# Mutations of a minibinder against the glycine cleavage system transcriptional repressor

The surface that this helical minibinder covered on its target, the glycine cleavage system transcriptional repressor, consisted of β-strands and an adjoining loop, with hydrophobic side chains lying among charged ones. All structures and binding outcomes described here were computed, and none was measured.

Target sequence: MDHLVLTVIAEDQPGLVERLAGCVATHGGNWLESRMARMAGQFAGIVRVDVPAEAHGGLIKALEALSAQGIRVQLAASGSEPGGRFTAIRLELVGNDRPGIVRDITRVLAELGVNLESLLTEVAPAPMSGELLFTAEALLAVPETLALEQLQARLETLADDLMVELNLRAED

Starting binder sequence: MSLKEVMEELIAELRKMRGLDARKAVFYLKLWAKSKDKEEKRKAYDNFVGYAREFAKNNPKIKELFEEFLRLVQ

Modelled complex:
């Protein structure tokens, strides 16, 4: 079995995932893991599959042919998983929307060696006032070599600077 | 309890809660407390009260603190 990581993007349409899954199944493959979402009329994501080695080339060609239906599939290079031990921490954050807020948050995380496992953000009008509110929910992989108190302190400094409310909690 | 003490207790209770609505409630309460702009304070108050009223329906501690908050800001 050969393992493949695929990226997918298409204009949202009925049967998109069915066609993709059909290609995998027709070539004797298995759909193992995926993260996919619709956003602003587009559907996109990342999928991990396996496929018999003898069917690998045929699957790639079948996936490439989906472009005629507006479904763009790319093979992503399979990377090594980082070594070491990590703690899963959930971050919740709310504040008035402003340019650069995602960059400022993620810069702090990157400086501390914290990986984003997932990030969900939204900008929407506040219900009572209509001003744009930014919200973020993230799952963080925090290296065990980083003291959680240090992460907390650094993020609280950022939160004061950006005038946001945040919360960190263990993932359980 | 003073207004400051009630607000600190509300924030502490809301921070025990999971979810973005609890984060929004704390955000607006803090914004109301520190803002010097009249319109910003009014909007922050209205938003906070909206969230706190909903939490008070199912959380007796929040209800007690919220009702005391309302009494103290009169």
């Amino acid at each position: 079995m050969d393992h493949l990581v695929l990226t997918v993007i298409a204009e949202d349409q009925p049967g998109l995932v069915e066609r993709l899954a059909g290609c995998v199944a027709t070539h004797g493959g298995n759909w193992l893991e995926s993260r996919m979402a619709r956003m602003a009329g587009q559907f996109a994501g990342i999928v991990r599959v396996d496929v018999p080695a003898e069917a690998h080339g045929g699957l790639i060609k079948a996936l490439e042919a989906l472009s005629a239906q507006g479904i763009r599939v790319q093979l992503a290079a399979s990377g090594s998983e980082p070594g070491g031990r990590f703690t899963a921490i959930r971050l919740e954050l709310v504040g008035n929307d402003r340019p650069g807020i995602v960059r400022d948050i993620t810069r702090v995380l990157a400086e501390l060696g914290v990986n984003l496992e997932s990030l969900l953000t939204e900008v929407a009008p506040a219900p009572m006032s209509g001003e744009l509110l930014f919200t973020a929910e993230a799952l963080l992989a925090v290296p065990e070599t980083l003291a959680l108190e240090q992460l907390q302190a650094r993020l609280e400094t950022l939160a004061d600077d950006l005038m946001v409310e945040l919360n960190l909690r263990a993932e359980d | 309890m003073s207004l400051k003490e009630v607000m600190e207790e509300l924030i502490a209770e809301l921070r025990k809660m999971r979810g973005l609505d609890a984060r929004k409630a704390v955000f607006y309460l803090k914004l109301w407390a520190k803002s010097k702009d009249k319109e910003e304070k009014r909007k922050a108050y209205d938003n906070f009260v909206g969230y706190a009223r909903e939490f008070a329906k199912n959380n007796p501690k929040i209800k007690e603190l919220f009702e005391e908050f309302l009494r103290l800001v009169q």

Each variant was made from, and compared with, the best design up to that point, called the parent. Residues numbered up to 74 belong to the binder, and those with higher numbers to the target.

## Asparagine in place of Lys24

Lys24, in the binder's second helix, lay against the target's Val94 and Leu133. With asparagine there, engagement was predicted to be severely impaired. The variant could not be placed reliably on the target, but asparagine was probably too short and polar to cover this hydrophobic pair.

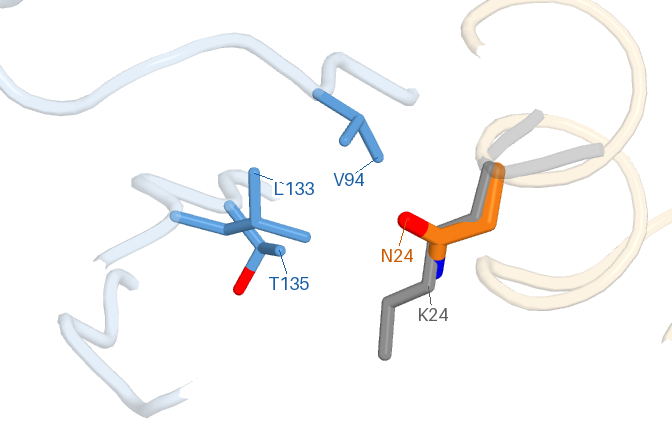
Asparagine (orange) in place of Lys24 (gray), with target residues Val94, Leu133 and Thr135 (blue). Dashes in these pictures mark polar contacts in a single prediction; the text goes by what most predictions agree on, which may be fewer bonds.

## Histidine in place of Arg23 and methionine in place of Tyr51

Arg23, in the second helix, formed a salt bridge with the target's Glu92 and touched Val94 and Asn167; Tyr51, in the third, grazed Pro127. Under these mutations, the modelled interaction was disfavoured. His23 hydrogen-bonded to Glu92 and Asn167, and Met51 rested on Pro127, but the salt bridge and Gly19's backbone hydrogen bond to Glu92 disappeared. These losses may have outweighed the gains, although neither mutation was examined alone.

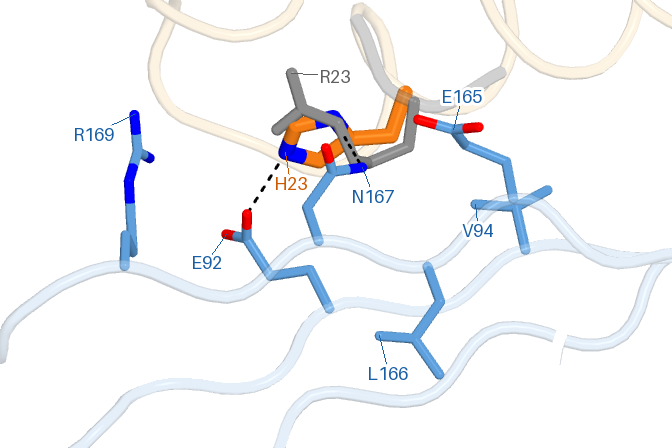
Histidine in place of Arg23, with target residues Glu92, Val94 and Asn167.

## Proline in place of Arg15

Arg15, in the first helix, formed a salt bridge with the target's Glu165. In the proline variant, predicted recognition was far poorer than in the parent. No dependable bound arrangement emerged; plausibly, proline both removed a useful charge and disturbed the helix.

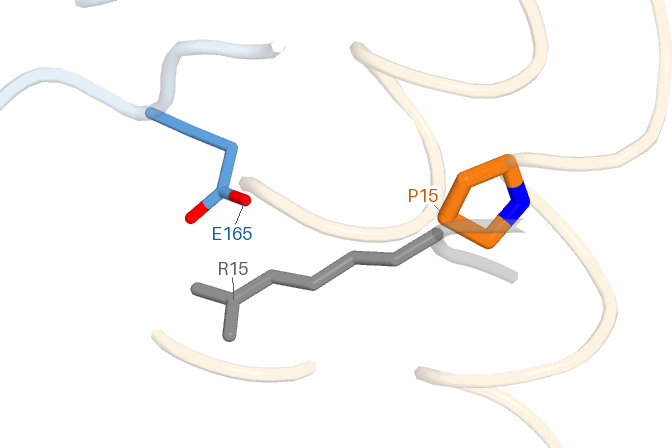
Proline in place of Arg15, with target residue Glu165.

## Serine in place of Arg18 and tryptophan in place of Val26

Arg18, in a loop, leaned on the target's Arg169 and lay near the equally positive Arg90, while Val26, in the second helix, touched Glu165. In the computed comparison, the pair looked like a large downgrade. The complex was too uncertain to show why, though a bulky tryptophan may have crowded the interface.

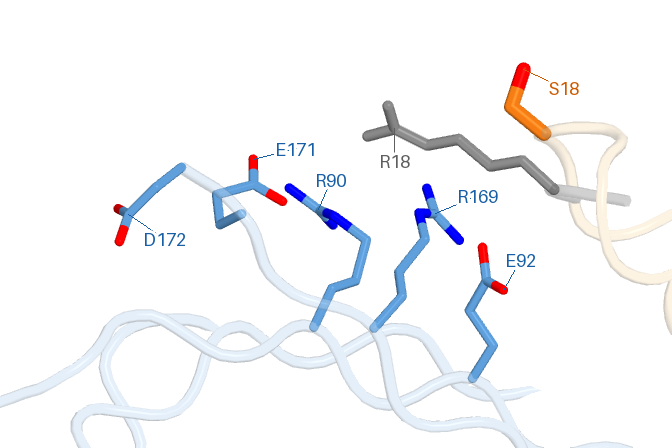
Serine in place of Arg18, with target residues Arg90, Arg169 and Asp172.

## Isoleucine in place of Met17 and phenylalanine in place of Tyr28

The loop residue Met17 had no consistent partner, and Tyr28, in the second helix, only brushed the target's Ala126 and Leu133. Predicted engagement by this variant intensified, and it became the parent. Phe28 settled against Leu133 and Ile17 skimmed Arg169, while Arg18 gained a salt bridge with Asp172 and Tyr51 closed on Pro127. Removing the tyrosine hydroxyl may have suited the hydrophobic patch, but this comparison could not separate the mutations.

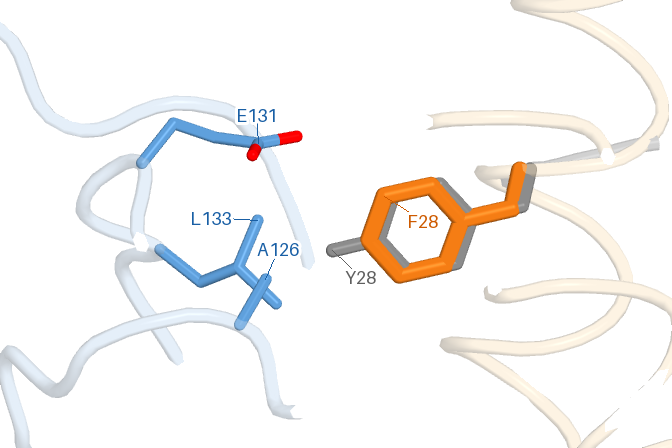
Phenylalanine in place of Tyr28, with target residues Ala126, Glu131 and Leu133.

## Lysine in place of Ile17

Ile17 made only glancing contact with the target's Arg169. With lysine there, the modelled interaction was essentially unaffected, and the parent was retained. Lys17 found no lasting partner, suggesting that this side chain contributed little.

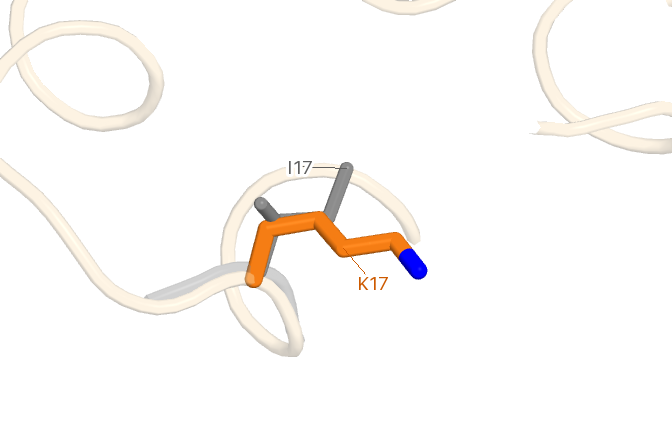
Lysine in place of Ile17, with no target residue near enough to be drawn.

## Leucine in place of Gly50

Gly50, in the third helix, had no stable contact with the target. When the binder took on leucine, engagement was predicted to be enhanced, and the mutation was carried forward. Leu50 lay against Pro127 and Met128 in the target's loop, although Phe27 lost touch with Leu133. Leucine probably buried nonpolar surface that glycine could not reach, and may also have steadied the helix.

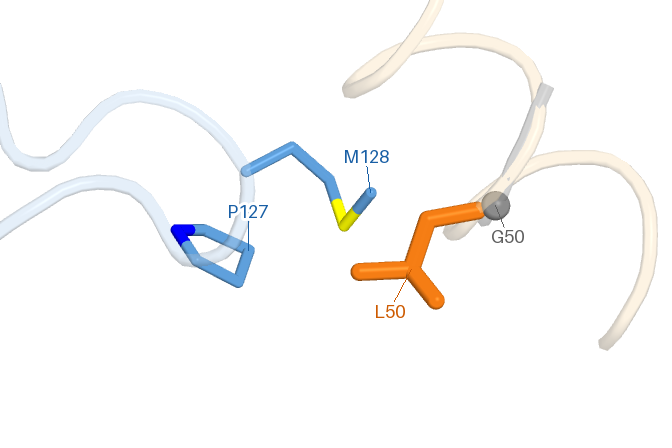
Leucine in place of Gly50, with target residues Pro127 and Met128.

## Lysine in place of Leu31

Leu31, in the second helix, lacked a regular partner on the target. With lysine there, the computed interaction was favoured, and the variant became the parent. Lys31 formed a hydrogen bond to Asn96 and a salt bridge with Glu131, while Phe27 regained Leu133 and Phe28 reached Ala126. A long, positive side chain apparently suited this polar part of the site.

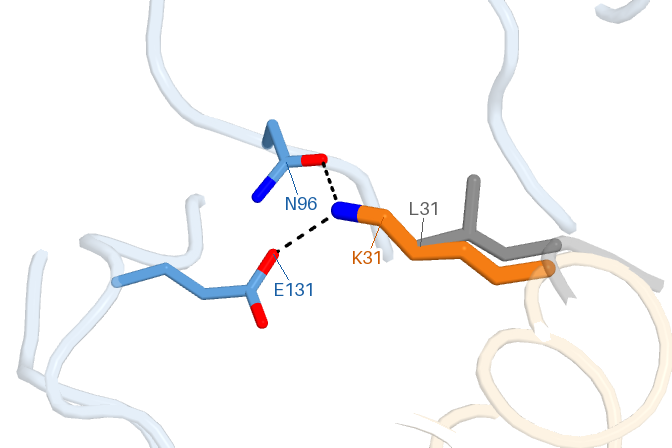
Lysine in place of Leu31, with target residues Asn96 and Glu131.

## Histidine in place of Phe28

Phe28 now rested on the target's Ala126, Glu131 and Leu133. In the histidine variant, predicted recognition was poorer than in the parent. His28 scarcely reached Ala126 and Leu133, and Lys24 also parted from Leu133. The smaller, more polar ring presumably covered the patch less well.

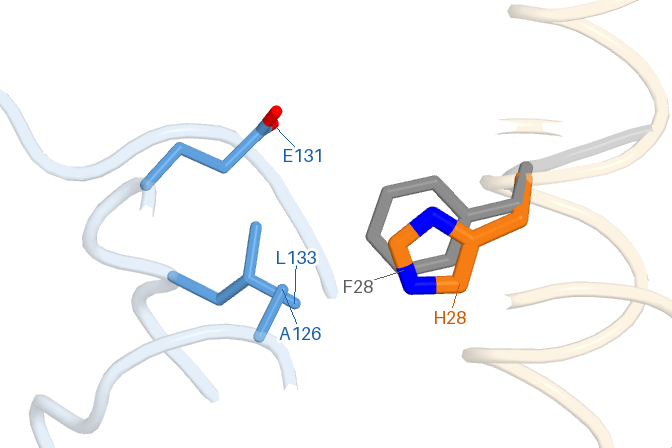
Histidine in place of Phe28, with target residues Ala126, Glu131 and Leu133.

## Lysine in place of Phe28

Lysine was next put in place of the same ring, which covered the target's Ala126, Glu131 and Leu133. By computation, this appeared to be a substantial downgrade. Lys28 still touched Leu133 and formed a salt bridge with Glu131, but Asn47 left Met128 to bond with the backbone of Pro127. The new charge pair seemingly could not compensate for lost aromatic packing and an altered hold on the loop.

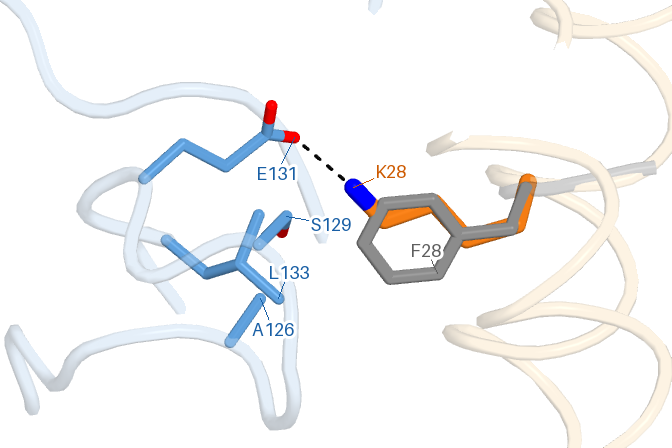
Lysine in place of Phe28, with target residues Ala126, Glu131 and Leu133.

## Methionine in place of Ile17

In this parent, Ile17 made a backbone hydrogen bond to the target's Arg169. With methionine restored, predicted engagement persisted almost unchanged, and isoleucine was kept. Met17 grazed Glu92, and Arg15 gained a backbone hydrogen bond to Asn167. This tolerance suggested that the earlier paired gain had come mainly from Phe28.

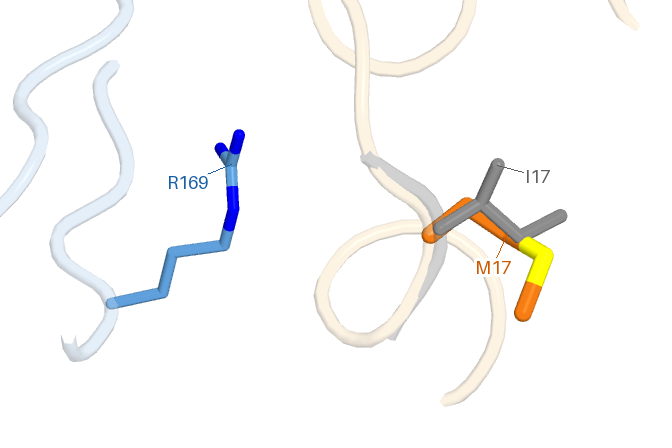
Methionine in place of Ile17, with target residue Arg169.

## Phenylalanine in place of Arg23

Arg23 stretched across the target's Val94, Glu165 and Asn167 and paired with Glu92, close to the positive Arg169. With phenylalanine there, engagement was expected to be greatly impaired. Phe23 still lay on Glu92, Val94 and Asn167 but offered no charge. As the histidine variant had also lost the salt bridge, a positive partner for Glu92 seemed important.

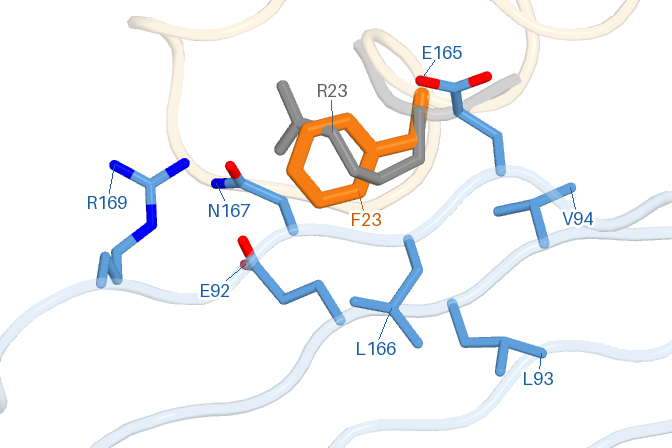
Phenylalanine in place of Arg23, with target residues Glu92, Val94 and Asn167.

## Lysine in place of Val26 and leucine in place of Asn47

Val26 touched the target's Glu165, while Asn47, in the third helix, hydrogen-bonded to Ser129 and the backbone of Met128. Under these mutations, the modelled interaction was strongly disfavoured. Lys26 formed a salt bridge with Glu165, but Arg15 lost its own. Leu47 lay along the loop without hydrogen bonds, and Lys24 and Phe27 withdrew from Leu133. Either mutation, or both, could have been responsible.

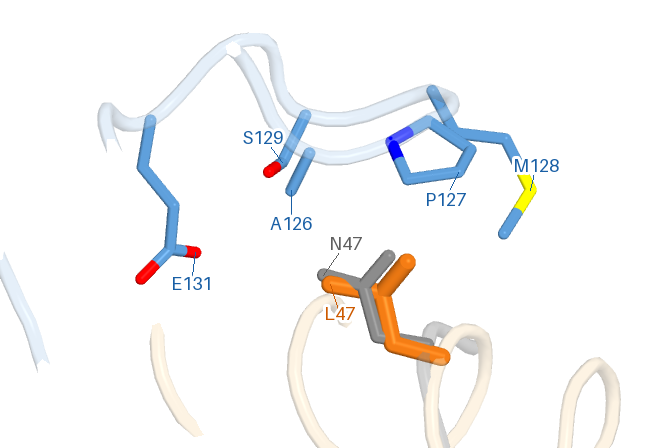
Leucine in place of Asn47, with target residues Ala126, Pro127, Met128 and Ser129.

## Proline in place of Arg18

Arg18 touched the target's Arg169 and formed a salt bridge with Asp172. In the proline variant, predicted recognition roughly equalled that of the parent, which was retained. Pro18 kept the contact with Arg169. Losing the salt bridge may have been offset by relief of repulsion from Arg90 and Arg169.

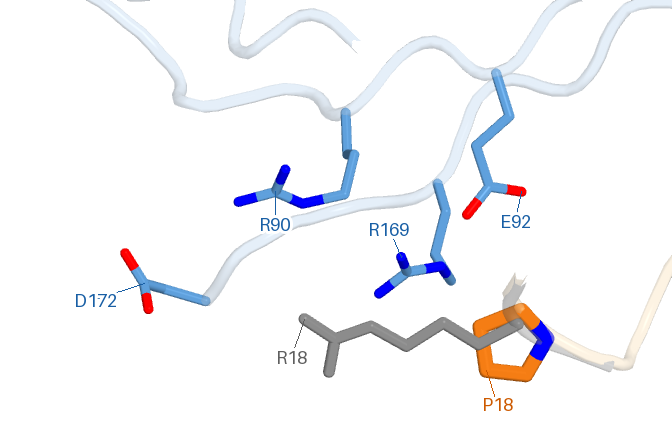
Proline in place of Arg18, with target residues Arg90, Arg169 and Asp172.

## Lysine in place of Asn47

Asn47 held the target's loop through hydrogen bonds to Ser129 and the Met128 backbone. Computed engagement by the lysine variant waned sharply. Lys47 kept a bond to Ser129 and added a salt bridge with Glu131, but lost the backbone bond. Lys24 and Phe27 also left Leu133, and Phe28 left Ala126, suggesting that the longer side chain unseated the second helix.

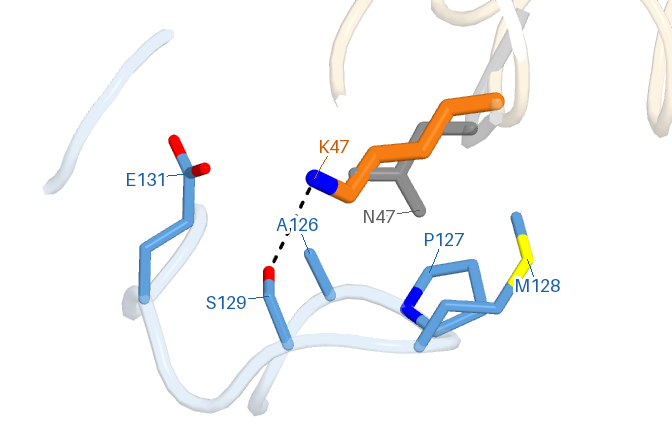
Lysine in place of Asn47, with target residues Met128, Ser129 and Glu131.

## The final design and the preferences of the target

The best design carried isoleucine in place of Met17, phenylalanine in place of Tyr28, lysine in place of Leu31 and leucine in place of Gly50. Its predicted binding was far better than that of the starting design, and its interface was modelled with confidence.

Final binder sequence: MSLKEVMEELIAELRKIRGLDARKAVFFLKKWAKSKDKEEKRKAYDNFVLYAREFAKNNPKIKELFEEFLRLVQ

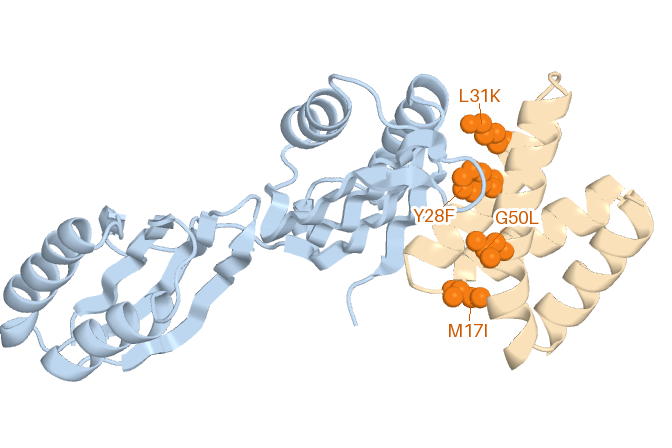
The final complex, with the target pale blue, the binder pale orange and the side chains that differ from the start as orange spheres.

The predictions favoured a binder whose second helix covered the target's Val94, Ala126 and Leu133 with nonpolar surface, supplied by Phe27, Phe28 and the long stem of Lys24. Around this centre, they favoured positive side chains facing the target's glutamates: Arg23 at Glu92, Lys31 at Glu131 and Arg15 at Glu165, alongside the untested Lys30. The target's loop was best met by a short hydrogen-bonding residue at binder position 47 and a hydrophobic one at 50.

Binder positions 17 and 18 tolerated the single mutations tried, whereas the small Val26 seemed safest retained, although it was changed only in pairs. The predictions argued against proline at 15, loss of charge at 23, a short polar residue at 24 and polar or charged residues at 28. Above all, they disfavoured new salt bridges that came at the expense of existing packing and hydrogen bonds.